The target is a MoaD/ThiS family protein from Eubacteriales.

Target sequence: MALIRFLAPFNKITKVDSLQLDVKSIREMAGELVNIFGKEMDVILNKEGELSPGIVILVNRRNAHTLKGADTVLQEDSEVIIVPYIYGG

Starting binder: MSEEEILDFPRDIAKEVRNDGFTTEDAIEILGEAFGGKSENKKEFEKYERILVEFIKEEIREAKANQ

The predicted pose of the binder on its target:
């Protein structure tokens, strides 16, 4: 199962710091997080099903935008970190 | 988000360093991702980098002092 880590502000939605999920892609993970935690977690993908530009997903410490985005493959021992885009300034 | 709410993010990162979830180097890289990279918002990144490093030192110091 992949290990999903939630940092602020996402751990305020999930009420947990981590969760293991049996998912094979970021797209599948995004759907399952909405199923578990509700529409407040419907922030990972945009309306076209692509990885939202306002969020950062790290798969094994690599930014998913540099991989395959929402289609990035997750393996049994994958680590996923959900990171907010805080701001530019 | 208030400044105090924004500080929850580097504080969570520092706790993961204390719990061996991240190295300090990993923590700094993760912080950089939240700012779009270390150079895109350099002044703000460096401010929060210093805050993150201080939180990490505090977490490690408290872990040792309280054991």
């Amino acid at each position: 199962m992949a290990l999903i880590r939630f940092l602020a502000p996402f751990n305020k939605i999930t009420k947990v710091d981590s969760l293991q999920l049996d998912v094979k892609s970021i797209r599948e993970m995004a759907g399952e997080l909405v199923n578990i935690f509700g529409k407040e977690m419907d922030v990972i993908l945009n309306k076209e099903g692509e990885l939202s530009p306002g969020i950062v997903i790290l798969v094994n410490r690599r930014n998913a935008h540099t991989l395959k985005g929402a289609d990035t493959v997750l393996q049994e021992d994958s680590e996923v970190i959900i990171v907010p885009y805080i701001y530019g300034g | 988000m208030s400044e105090e709410e924004i500080l929850d993010f580097p504080r969570d990162i520092a706790k993961e360093v204390r719990n061996d979830g991240f190295t300090t180097e990993d923590a700094i890289e993760i912080l950089g991702e939240a700012f779009g990279g270390k150079s895109e918002n350099k002044k703000e990144f460096e401010k929060y980098e210093r805050i993150l490093v201080e939180f990490i030192k505090e977490e490690i110091r408290e872990a040792k002092a309280n054991q």

Every structure and binding outcome here is predicted by computer, and none is measured in an experiment.

Problem. Binder loop residue F22 packs against target R5, R61 and I81, and loop residue N41 against target Y87. Does F22E/N41S make the predicted association less stable than in the starting design?

Solution. Yes, much less stable. The candidate has no reliable bound arrangement. Glutamate probably cannot replace a ring that covers isoleucine and the hydrocarbon stems of arginines, though N41S may contribute.

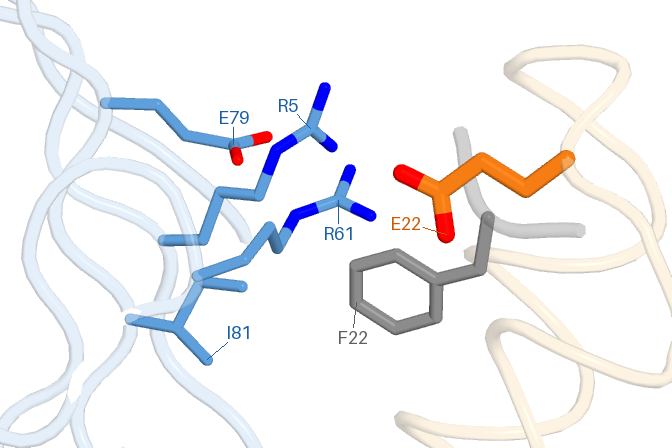
F22E overlaid on the earlier design's pose near target R5, R61, E79 and I81, with the old side chain gray, the new one orange and target residues blue. Only one of the repeated predictions is pictured each time, with dashes for its possible hydrogen bonds; the description keeps to bonds found in a majority of the models.

Problem. In binder helix 1, D12 hydrogen-bonds to target N11 and the A8 backbone, and E16 forms a salt bridge with target R5. K42 in helix 3 has no steady contact. Categorise D12S/E16L/K42P: is it predicted to enhance affinity, reduce it or be neutral?

Solution. Affinity-enhancing in the prediction, so all three edits carry forward. S12 keeps the backbone bond and nestles against target L7 and A8. L16 also meets target L7, binder D20 takes over the salt bridge, and P42 makes no lasting contact. The likely benefit is added nonpolar packing with the charge pairing preserved.

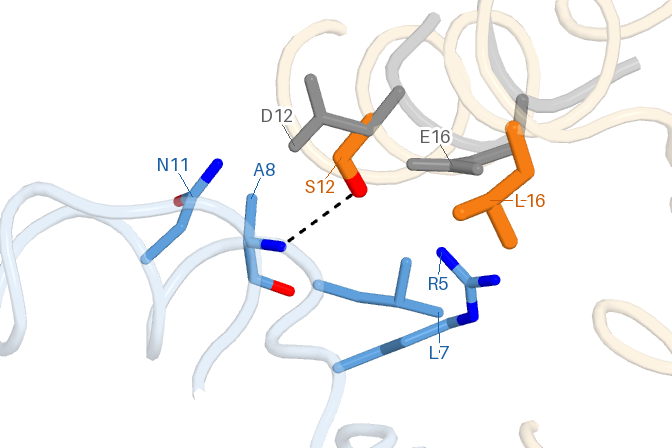
D12S and E16L beside target R5, L7, A8 and N11.

Problem. Binder L16 touches target L7, D26 in helix 2 pairs with target R61, and Y48 in helix 3 touches target I86. How should L16F/D26P/Y48F rank against the best design so far in predicted binding?

Solution. Below it. F16 spreads across target R5, L7 and I81, while binder F22 loses R5 and I81. P26 and F48 only graze their partners, and binder D20 sits near the similarly charged target E79. Competition between the rings and the lost salt bridge are plausible costs.

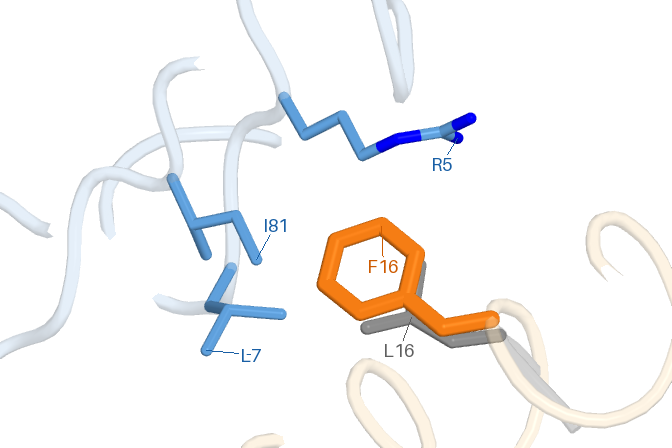
L16F beside target R5, L7 and I81.

Problem. Binder F9 in helix 1 lies against target L7, V83, P84 and I86, and L16 against target L7. Is F9H/L16R predicted to bind more tightly than the best design so far?

Solution. No, less tightly. H9 gains a hydrogen bond to the target A8 backbone but loses V83. R16 pairs with target D17 but brings positive charge close to R5. The new polar bonds apparently fail to offset repulsion and poorer hydrophobic coverage.

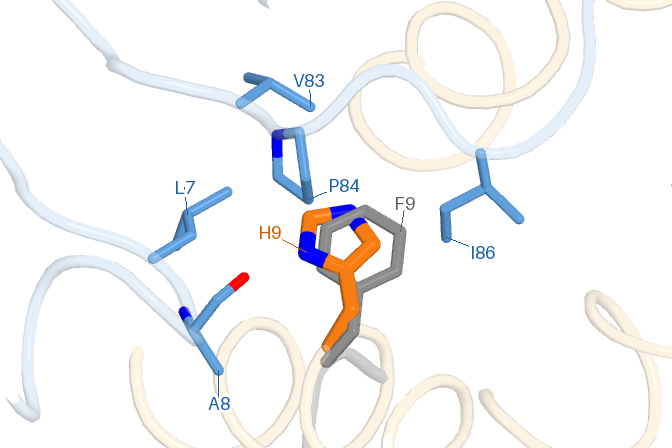
F9H among target L7, A8, V83, P84 and I86.

Problem. Binder S12 bonds to the target A8 backbone, and loop residue D20 pairs with target R5. E33 in helix 2 rests on target L58 and hydrogen-bonds to N63. Does S12H/D20P/E33K push predicted affinity up or down?

Solution. Sharply down, with no dependable complex modelled. Histidine may crowd the target backbone, proline cannot form a salt bridge, and lysine reverses a charge. Any of these could be responsible.

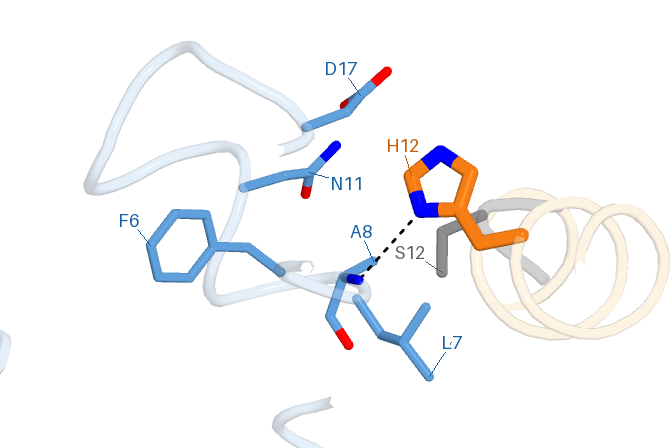
S12H near target F6, L7, A8, N11 and D17.

Problem. Binder S12 sits against target L7 and A8, F22 covers target R5, R61 and I81, and D26 pairs with target R61. Does S12L/F22T/D26E destabilise the predicted association?

Solution. Yes, severely, and the binder's placement becomes uncertain. Leucine cannot make serine's side-chain hydrogen bond, threonine covers less surface than phenylalanine, and glutamate moves the charge outward. Their effects cannot be separated.

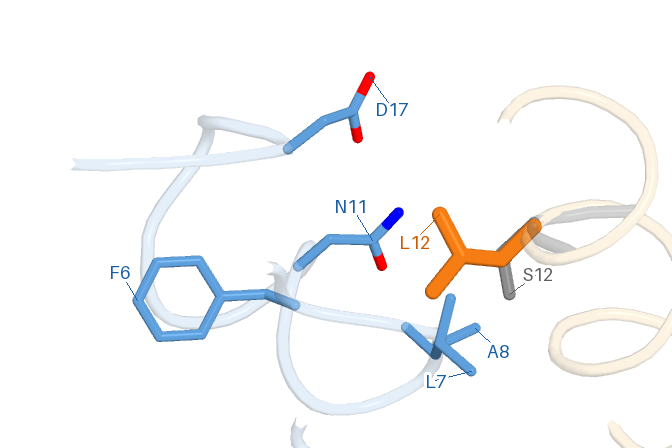
S12L overlaid on the earlier design's pose near target F6, L7, A8, N11 and D17.

Problem. M1, at the binder's tip, touches target I86, while I13 and L16 in helix 1 touch target L7. How would you categorise the predicted effect of M1F/I13A/L16I on affinity?

Solution. Strongly affinity-reducing in the model. F1 lies on target P9 and P84, and I16 still meets target L7, but A13 hardly reaches it. Binder F22 also loses target R5. Thinner packing around target L7 may be the cost.

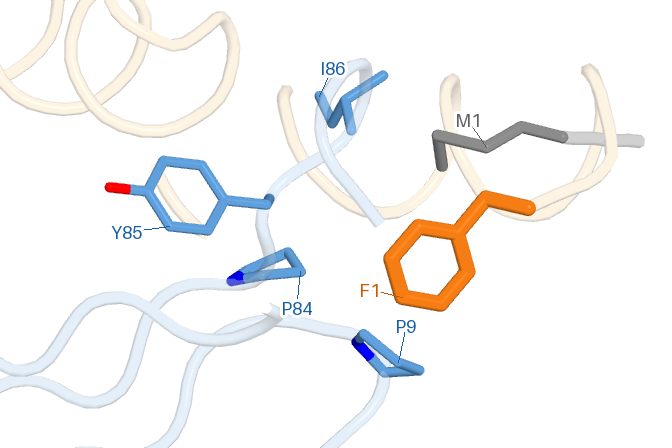
M1F near target P9, P84, Y85 and I86.

Problem. In binder helix 1, E4 has no steady contact, S12 sits against target L7 and A8, and I13 touches target L7. Where does E4K/S12D/I13L rank against the best design so far in predicted binding?

Solution. About level, and the edits are not kept. D12 retains the bond to the target A8 backbone and trades packing for a bond to N11. L13 still touches target L7, and K4 remains uninvolved. These look like roughly equivalent exchanges.

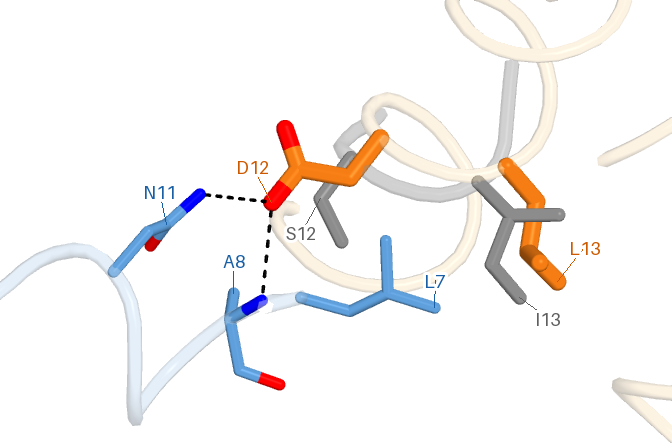
S12D and I13L beside target L7, A8 and N11.

Problem. Binder F35 in helix 2 packs against target I86. E29 in that helix and F55 in helix 3 have no steady contact. Is E29N/F35M/F55N predicted to bind more tightly than the best design so far?

Solution. Yes, more tightly, and this candidate becomes the best design so far. M35 still meets target I86, and neither asparagine engages the target. Flexible methionine may fit more comfortably, but the contacts do not explain the gain.

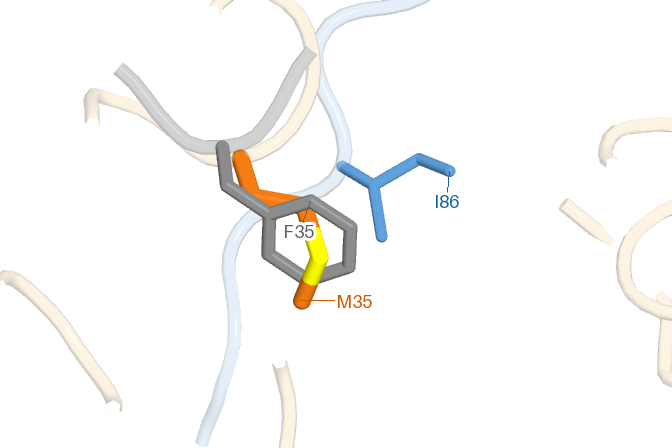
F35M beside target I86.

Problem. Binder F9 covers target L7, V83, P84 and I86, F22 covers target R5, R61 and I81, and D26 pairs with target R61. Which way do you think F9M/F22Y/D26A moves predicted affinity?

Solution. Down. M9 loses target L7 and P84, Y22 gives up target R5 while hydrogen-bonding to E79, and A26 cannot form the salt bridge. The new bond probably does not repay the lost packing and charge pairing.

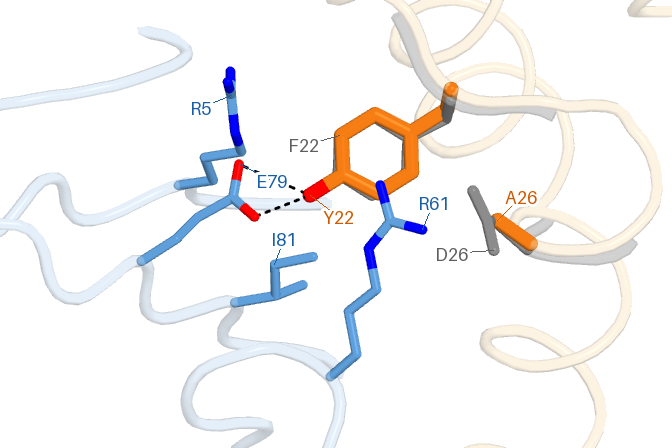
F22Y and D26A near target R5, R61, E79 and I81.

Problem. Binder S12 sits against target L7 and A8, I13 now only brushes target L7, and M35 touches target I86. Does S12D/I13L/M35F make the predicted association less stable?

Solution. Yes, less stable. D12 bonds to target A8 and N11, L13 packs against target L7, and F35 reaches target Y87 as well as I86. Binder I30 shifts from target V83 to L58. S12D/I13L appeared in a neutral candidate earlier, which casts suspicion on M35F, although the surrounding sequence differs.

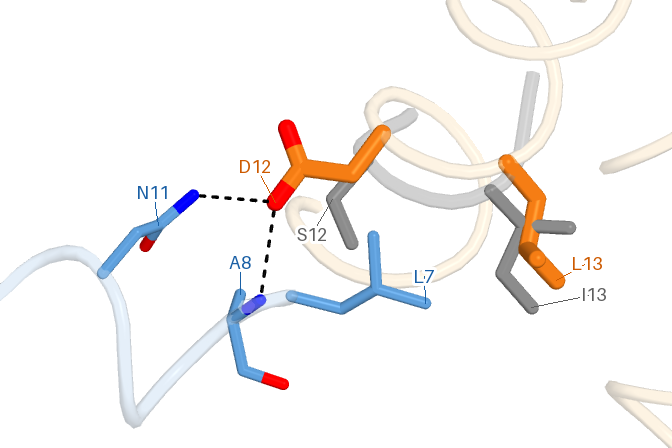
S12D and I13L next to target L7, A8 and N11.

Problem. Binder I13 lightly touches target L7, and E33 rests on target L58 while bonding to N63. Is I13V/E33L expected to be affinity-enhancing, affinity-reducing or affinity-neutral?

Solution. Markedly affinity-reducing, as predicted. V13 meets target L7 and L33 meets target V56 and L58, but the N63 bond disappears and binder F22 loses target R5. Position 33 may need a polar tip more than extra hydrophobic contact.

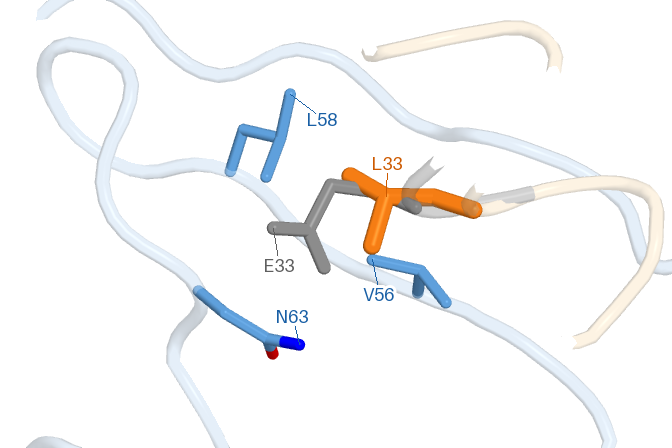
E33L near target V56, L58 and N63.

Problem. Binder S12 bonds to the target A8 backbone and E33 to target N63. A34 in helix 2 makes a backbone-to-backbone hydrogen bond with target I86. How should S12L/E33Q/A34V rank against the best design so far in predicted binding?

Solution. Far below it, without a trustworthy pose. Glutamine can still hydrogen-bond, so the likelier problem is bulk at 12 or 34, both of which lie close to target backbone.

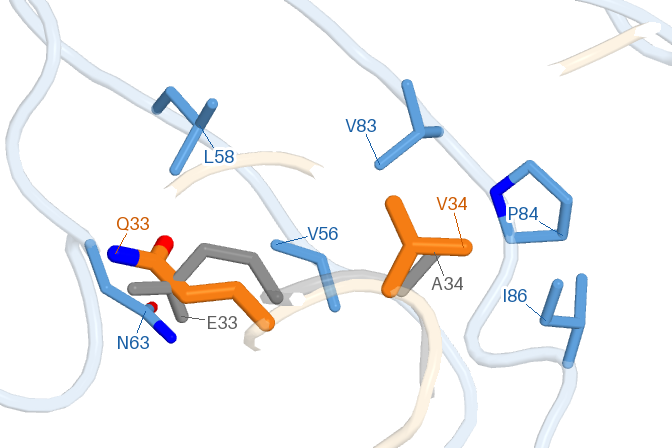
A34V and E33Q near target V56, L58, N63, V83, P84 and I86.

Problem. Binder F9 covers target L7, V83, P84 and I86, D20 pairs with target R5, and I30 in helix 2 touches target V83. Does F9V/D20N/I30A bind more tightly in the prediction?

Solution. No, far less tightly. V9 retains only target P84 and I86, and A30 merely grazes target L58. N20 makes a backbone hydrogen bond with target R61 but loses the salt bridge. Neither shortened side chain reaches target V83, probably leaving the hydrophobic patch underfilled.

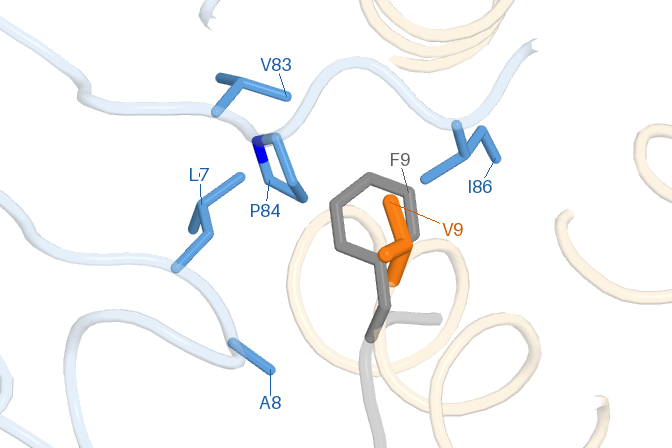
F9V among target L7, A8, V83, P84 and I86.

Problem. Binder D26 pairs with target R61, A34 bonds to the target I86 backbone, and N41 now just skims target G88. In your view, does D26E/A34R/N41Q raise or lower predicted affinity?

Solution. It lowers it greatly, leaving no credible docked arrangement. All three side chains grow. Arginine at 34 may hold the backbones apart, but the other edits could share the blame.

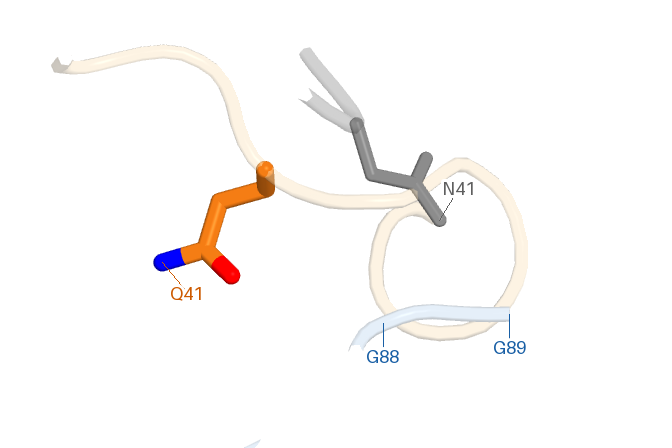
N41Q overlaid on the earlier design's pose near target G88 and G89.

Problem. Binder S12 bonds to the target A8 backbone, D26 pairs with target R61, and N41 skims target G88. Does S12V/D26Q/N41S leave the predicted association less stable?

Solution. Yes, far less stable, with the binding position unresolved. Valine removes a hydroxyl and glutamine removes a charge, so polar anchoring may fail at both sites.

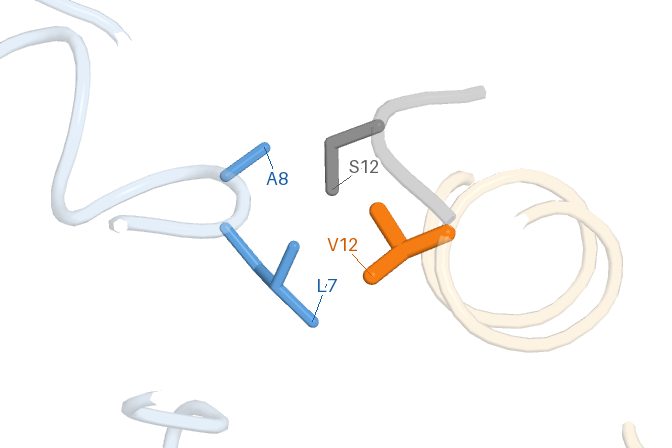
S12V beside target L7 and A8.

Problem. Binder P10 in helix 1 has no steady contact, and N41 skims target G88. Categorise P10L/N41H by its predicted effect on affinity.

Solution. Affinity-enhancing in the prediction, and both edits are kept. H41 packs against target Y87 and binder I6 regains target I86, though binder D8 loses a salt bridge with target K12. L10 makes no lasting contact. Ring-to-ring packing may help, as may removing a proline from a helix.

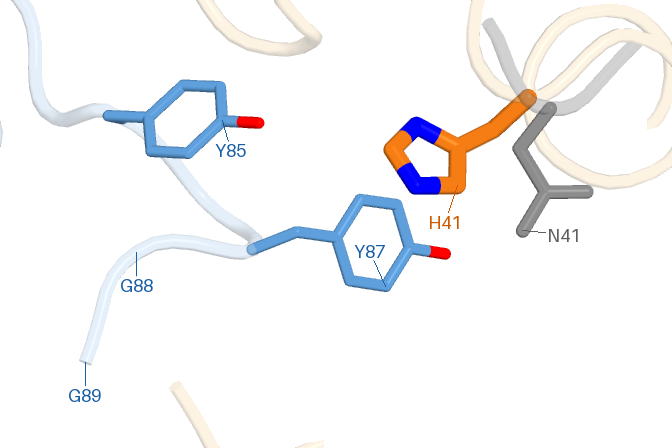
N41H near target Y85, Y87, G88 and G89.

This last candidate is the best overall. It carries P10L/D12S/E16L/E29N/F35M/N41H/K42P/F55N, has a confidently modelled interface, and is predicted to bind far better than the starting design.

Final binder: MSEEEILDFLRSIAKLVRNDGFTTEDAINILGEAMGGKSEHPKEFEKYERILVENIKEEIREAKANQ

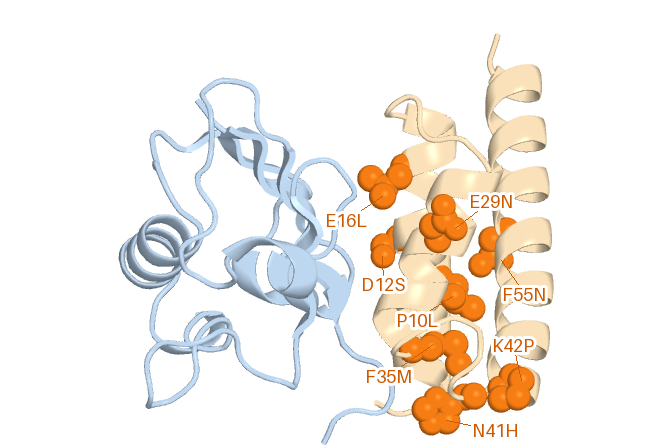
The final complex, with the target pale blue, the binder pale orange and side chains that differ from the start as orange spheres.

Because every candidate combines edits, preferences at single positions remain inferences. The predictions favor hydrophobic coverage of target L7, V83, P84 and I86, centred on binder F9 and supported by M1, I6, L16, I30 and M35. They also favor binder F22 across target R5, R61 and I81, with binder aspartates at 20 and 26 pairing with those arginines.

Near the target backbone, the preferred binder side chains are small: serine at 12, where aspartate can be tolerated, and alanine at 34. Binder E33 suits target L58 and N63 by combining a nonpolar stem with a polar tip, while binder M35, H41 and E44 pack against target Y87.

The predictions argue against bulky or nonpolar residues at binder position 12, larger ones at 34, shorter ones at 13 or 30, and positive charge near target R5. They also disfavor giving up F9, F22 or the acidic anchors at 20, 26 and 33, even when a replacement offers a new contact.